# Reshaping a minibinder for a bacterial Rrf2 family transcriptional regulator

Target sequence: MLSQGTGYAATALAFVAAAGGRPVLVREVADAADIPAPYLSKIIHALSKRGLVNTQRGIGGGVTLARPAGEITLMDLCEALADPVLQARCLLGTAECSDDRACPAHRFWKAQRGRMLEYLQTMTVADVAAFETRRQWKATARSAGNGNGDGSSTTNGHELS

Starting binder, 65 residues: SKKANVADYAVLYRYVMHLYRETGSKKIIKLTKEQFMKEAKTPEEKQLVEEVFKDAKEDFEEENQ

The two are predicted to dock like this:
């Protein structure tokens, strides 16, 4: 799994993206994403240093994306936060990632980690925002499960590739 | 609500859909889920794994109607 900081960063930037270029206060983001504000401030600082967000102080200030949401990858977030996933440890949280090539199970899991890293390089803040919308839609449909089937009517599900 | 987990959801969902589409093997999918559950360290991570595999199964079955 990605680190908590990377997960918070992805959620925070998806919220900023949804604001459509309006500067968003750190506290607004923290409240919406359920992130401790001091921790989010550290995350925003790290992202700013990597040119992923802009920050402004004062009235009318806040956080904006420095690039289109479709151009900020999950790998960009991992790099900005020095996520442990970038090290030769297993993306899936497997405790040991051995290069013992005599074990077929090792080859299988090594290939799966490689595929996960490819997804980090291609998935974007825009994709995360769309996944959040779809996930909330599915959760709502489950809560209304006995009431039947309006999961197609209230959320414009965006199909993600 | 665990909005901080959406990136993990997105990556894992894409991966699990790939497994369904490429293999269609109930055995491989079951073993993969078991490994993710073994490596999940928190109740929130375990819930995420369950949610993703459920959503992917539903979506794959819908695709193959």

The site is mostly helical. The binder's first helix lies against target Met116, Tyr119 and Phe131, its second meets target Phe108 and Trp109, and its third faces target Arg134, Arg135, Lys138 and Arg142. All structures and binding effects here are predictions, not experimental findings.

Each round makes replacements in the working design, the best binder so far.

## Round 1: asparagine in place of Lys3

Does the binder attach better after this replacement? No, it is predicted to attach about as before.

Asparagine loses lysine's hydrogen bond to the backbone of target Ala32, which seems dispensable, but keeps the backbone bond to target Thr11. Lysine stays.

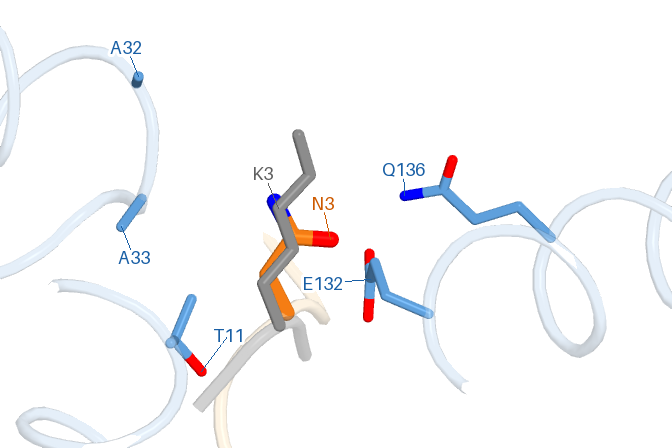
Asparagine (orange) in place of Lys3 (gray), with target Thr11 and Ala32 (blue). Throughout, dashed lines are the polar contacts of just the one model drawn; the description keeps to bonds found in a majority of the models.

## Round 2: histidine in place of Lys3, tyrosine in place of Asn5, glutamate in place of His18

If only improvements count, does this variant qualify? It doesn't; computed binding is flat.

His3 rests against target Thr11 and Ala33, while Tyr5 finds no stable partner. Position 18 loses its hydrogen bond to target Arg115, but binder Glu22 forms a salt bridge there, perhaps compensating. The working design stands.

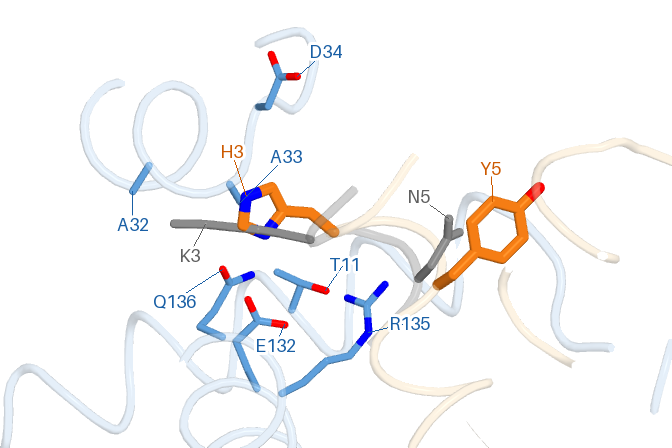
Histidine and tyrosine in place of Lys3 and Asn5, with target Thr11, Ala33 and Arg135.

## Round 3: phenylalanine in place of Asp8, tryptophan in place of Ala10, leucine in place of Arg14

Would this variant be preferred? No, the working design is predicted to bind far better.

The variant cannot be placed reliably. Previously, Asp8 hydrogen-bonded to the backbone of target Leu2, Ala10 met target Phe131, and Arg14 lay against target Tyr119 and Met123. Disturbing any of these could be responsible.

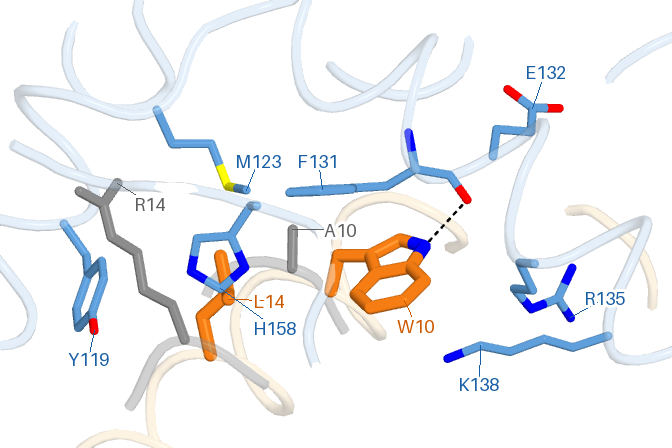
Leucine and tryptophan in place of Arg14 and Ala10, with target Tyr119, Met123 and Phe131.

## Round 4: phenylalanine in place of Ala7

Is this a gain-of-binding variant? No, predicted binding falls sharply.

Ala7 just grazes target Leu2, Ala10, Leu74 and Val128. With phenylalanine no dependable arrangement emerges, suggesting this hydrophobic recess is too small for a ring.

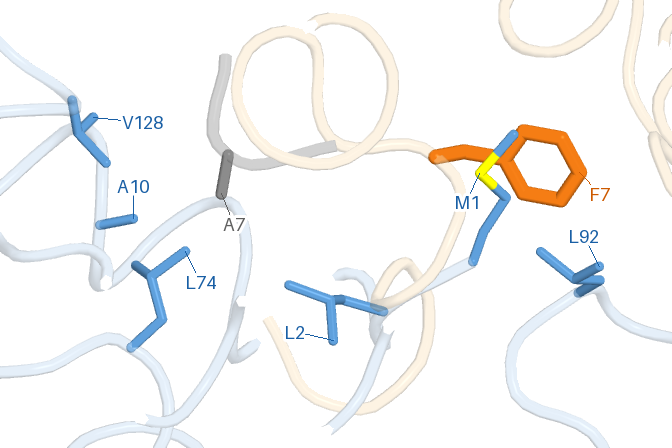
Phenylalanine in place of Ala7, overlaid on the earlier pose, with target Leu2, Leu74 and Val128.

## Round 5: glutamine in place of Glu39

Tighter, looser or the same? Tighter, in the prediction.

The side chain moves from target Leu92 to Trp109. A neutral amide probably suits these nonpolar surroundings better than a charge, which is costly to strip of water. Gln39 joins the working design.

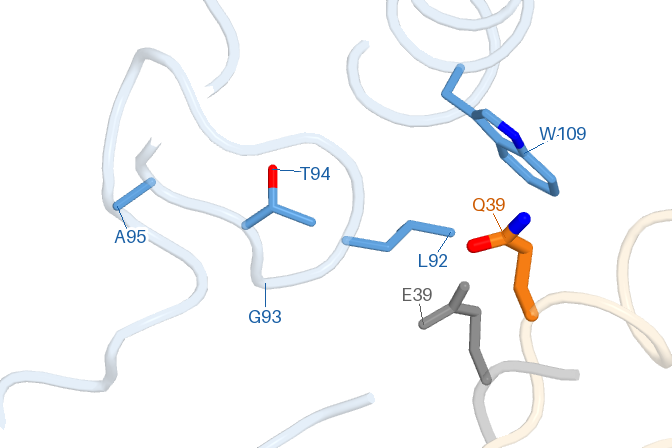
Glutamine in place of Glu39, with target Leu92 and Trp109.

## Round 6: tryptophan in place of Glu51

Does the binder now attach better? No, it is expected to attach far less well.

Glu51 lies against target Arg135 in a salt bridge. Tryptophan removes the charge and adds bulk, either of which might explain why the variant has no convincing binding position.

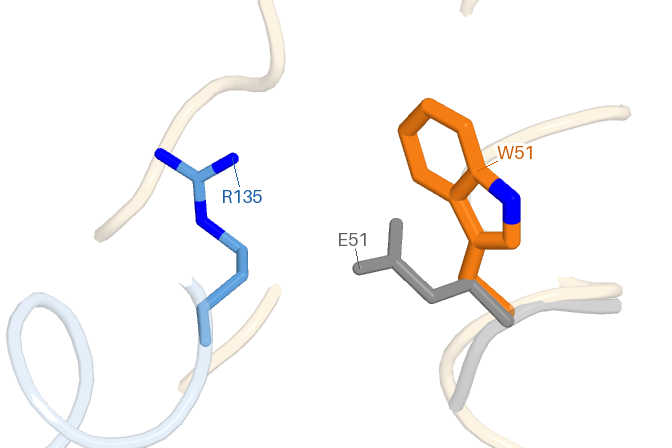
Tryptophan in place of Glu51, with target Arg135.

## Round 7: methionine in place of Leu12 and Lys38, alanine in place of Thr32

Does this set qualify as an improvement? It does; predicted binding goes up.

Ala32 settles against target Phe108, whereas threonine had no lasting contact. Met12 only brushes target Met1, and Met38 has no consistent partner. The new hydrophobic contact may help, but no replacement is tested alone. All three carry forward.

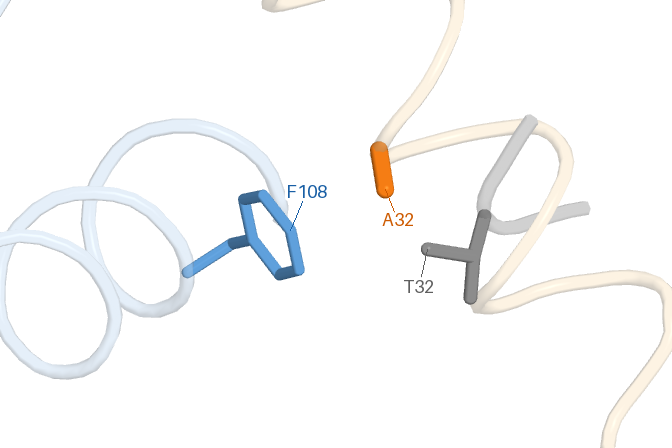
Alanine in place of Thr32, with target Phe108.

## Round 8: phenylalanine in place of Ala32

Would this be preferred for engaging the target? No, the working design binds far better in the model.

The ring reaches target Trp109 and Gln112 as well as Phe108, but binder Phe36 loses its contact with Gln112. The extra bulk may crowd the neighboring packing.

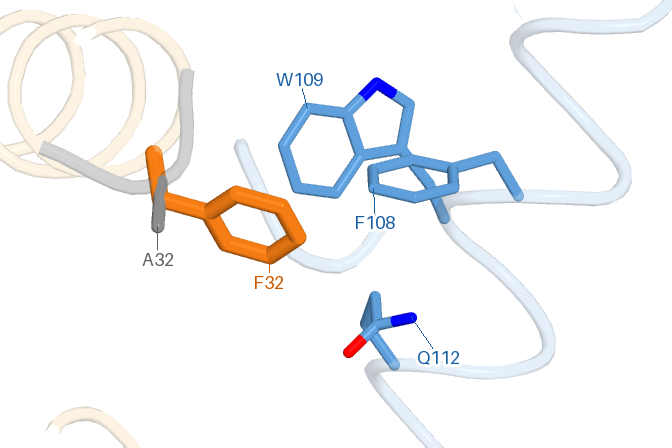
Phenylalanine in place of Ala32, with target Phe108, Trp109 and Gln112.

## Round 9: arginine in place of Lys2

Should this count as a gain? No, it is predicted to lose binding.

The backbone hydrogen bond to target Arg135 survives, but the new side chain presses against that arginine, likely causing repulsion. Binder Phe36 also parts from target Gln112.

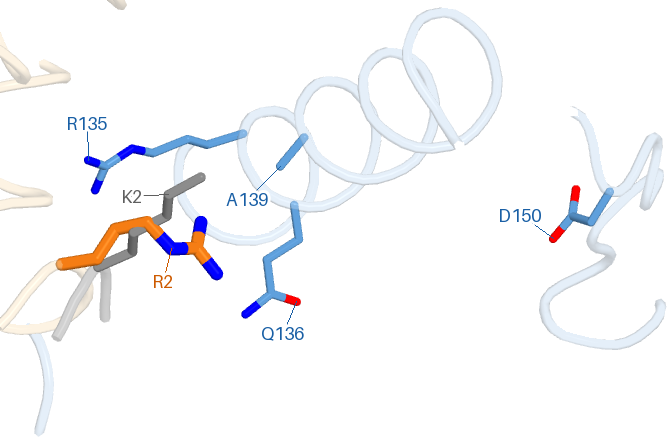
Arginine in place of Lys2, with target Arg135.

## Round 10: glutamine in place of Lys3, valine in place of Arg14, tryptophan in place of Lys54

Is binding tighter, looser or unchanged? Looser, as modelled.

Gln3 keeps the backbone bond to target Thr11, Val14 adds contact with target Phe131, and Trp54 leans on target Arg142. However, binder Glu58 loses its salt bridge to Arg142, and binder Lys2 its backbone bond to target Arg135. These losses may outweigh the added packing.

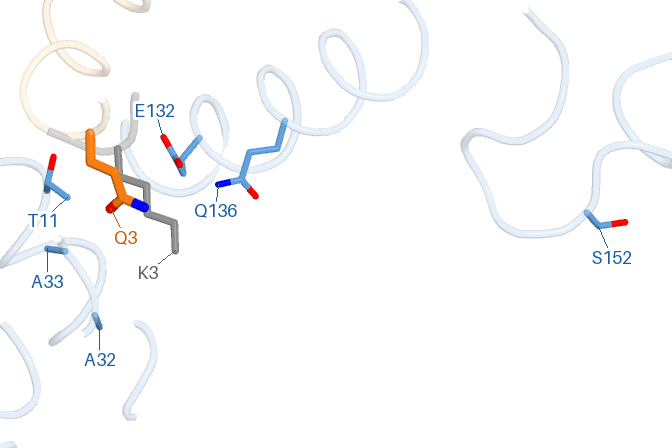
Glutamine in place of Lys3, with target Thr11 and Ala32.

## Round 11: histidine in place of Gln39

Does this make the binder attach better? No, predicted attachment is about as before.

Histidine trades target Leu91 and Trp109 for Cys90 and Gly93, apparently an even exchange. Gln39 stays.

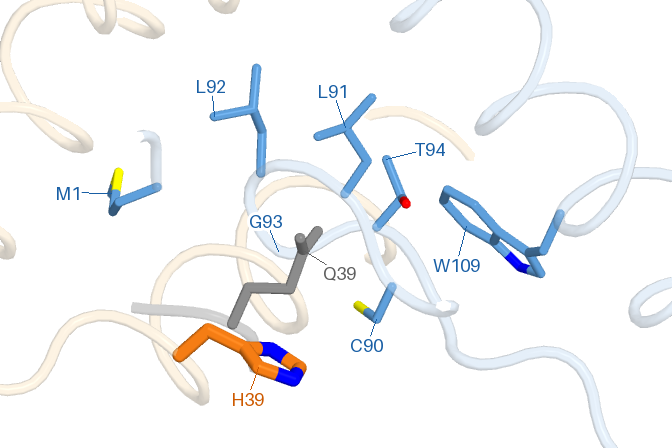
Histidine in place of Gln39, with target Cys90, Gly93 and Trp109.

## Round 12: glutamine in place of Lys3, histidine in place of Asp59

With a budget only for improvements, does this pair qualify? It doesn't; computed binding drops steeply.

His59 forfeits the salt bridge to target Lys138. Gln3 leaves target Thr11 for Tyr8, and neighboring binder residues 2, 4 and 5 lose contacts. The cost could come from either region.

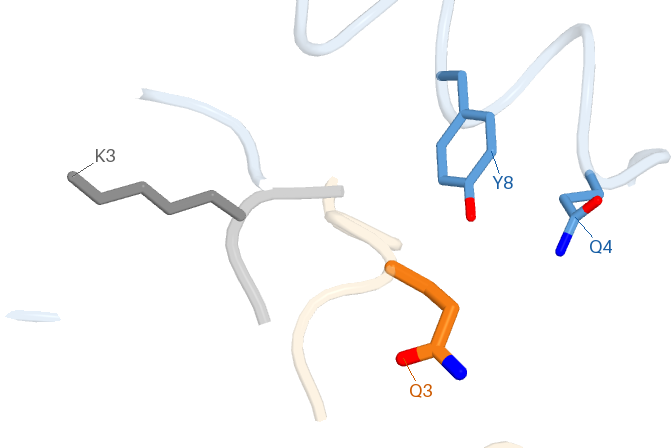
Glutamine in place of Lys3, the old binder overlaid on the new pose, with target Gln4 and Tyr8.

## Round 13: tyrosine in place of Phe36

Would this be preferred over the working design? Yes, it is predicted to bind better.

Tyr36 stays against target Gln112, while both it and binder Tyr15 lose touch with target Met116. These contacts do not explain the gain. Tyr36 is kept.

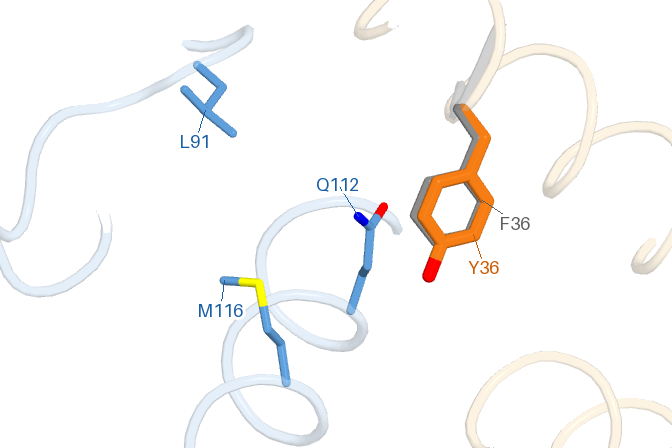
Tyrosine in place of Phe36, with target Gln112 and Met116.

## Round 14: asparagine in place of Asp8, glutamine in place of Arg14, isoleucine in place of Val49

Does this variant gain binding? No, it suffers a large predicted loss.

Asn8 retains the hydrogen bond to target Leu2, Gln14 adds target Phe131, and Ile49 meets target Met1. Yet the binder shifts, separating its Val6, Tyr15 and Ala32 from target Thr11, Arg115 and Phe108, respectively. That displacement may be the cause.

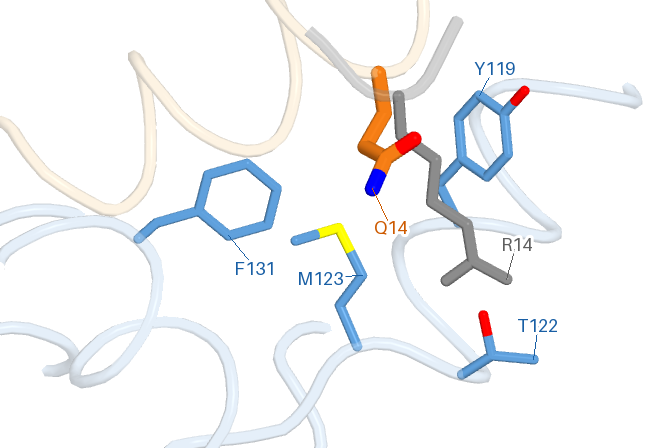
Glutamine in place of Arg14, with target Tyr119, Met123 and Phe131.

## Round 15: glutamate in place of Lys54, arginine in place of Glu62

What is the verdict: tighter, looser or the same? Predicted binding is tighter.

Glu54 turns a like-charge encounter with target Arg142 into a salt bridge. Arg62 brings positive charge near target Arg134 and Lys138, which looks unfavorable. The bridge plausibly outweighs this, though the effects are not separated. Both replacements carry forward.

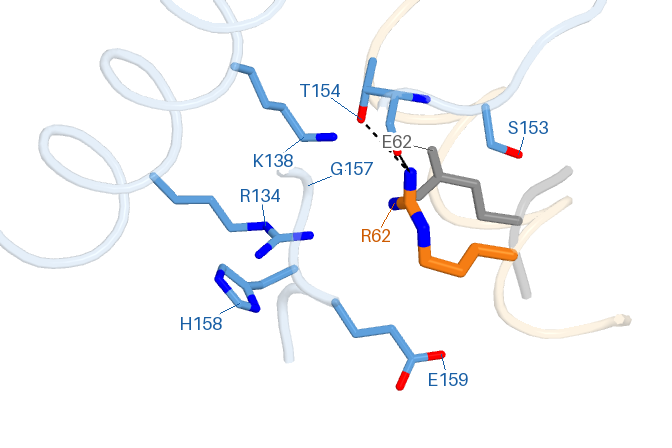
Arginine in place of Glu62, with target Arg134 and Lys138.

## Round 16: glutamate in place of Tyr9, alanine in place of Tyr15, histidine in place of Asp59

Does the binder attach better afterward? No, it is predicted to attach far less well.

Glu9 gains a salt bridge to target Arg135. But Ala15 keeps only target Tyr119, losing Phe108, Gln112 and Arg115, and His59 gives up salt bridges to target Arg134 and Lys138. The binder shifts, and the losses probably dominate.

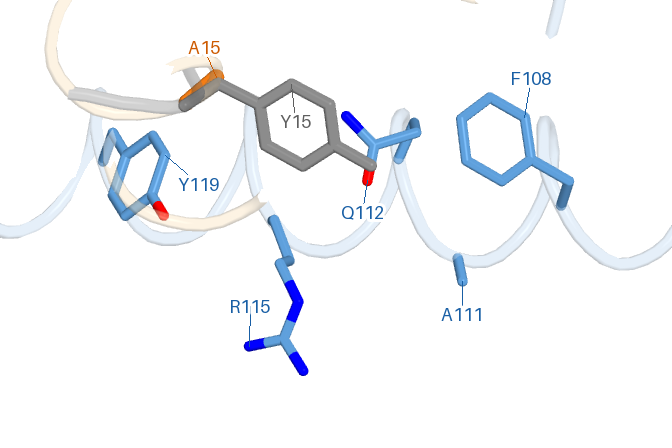
Alanine in place of Tyr15, with target Phe108, Gln112, Arg115 and Tyr119.

## The final design

The best design comes from round 15 and is predicted to bind far better than the start. It carries Met12, Ala32, Tyr36, Met38, Gln39, Glu54 and Arg62.

Final sequence: SKKANVADYAVMYRYVMHLYRETGSKKIIKLAKEQYMMQAKTPEEKQLVEEVFEDAKEDFERENQ

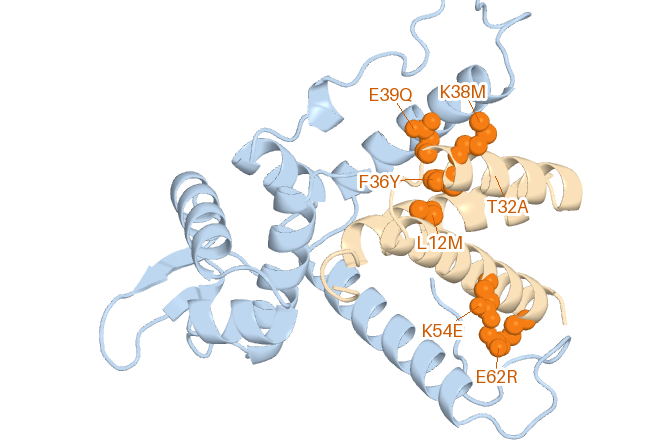
The final complex, with the target pale blue, the binder pale orange and the changed side chains as orange spheres.

## What this target wants

On the binder's first helix, the predictions favor keeping aromatic rings: Tyr9 and Tyr13 against target Phe131, and Tyr15 spanning target Phe108 to Tyr119. Position 7 appears to need a small side chain. Asp8 and Arg14 seem worth retaining, although, like Tyr9 and Tyr15, they change only in combinations.

Facing target Phe108 and Trp109, the predictions favor a small alanine at binder position 32, tyrosine at 36 and a neutral polar residue at 39.

On the third helix they favor acidic residues at 51, 54, 55, 58 and 59, matching target Arg134, Arg135, Lys138 and Arg142.

They argue against large aromatics at binder positions 7, 32 and 51, arginine at 2, and combinations that sacrifice the third helix's salt bridges, even when new contacts appear elsewhere.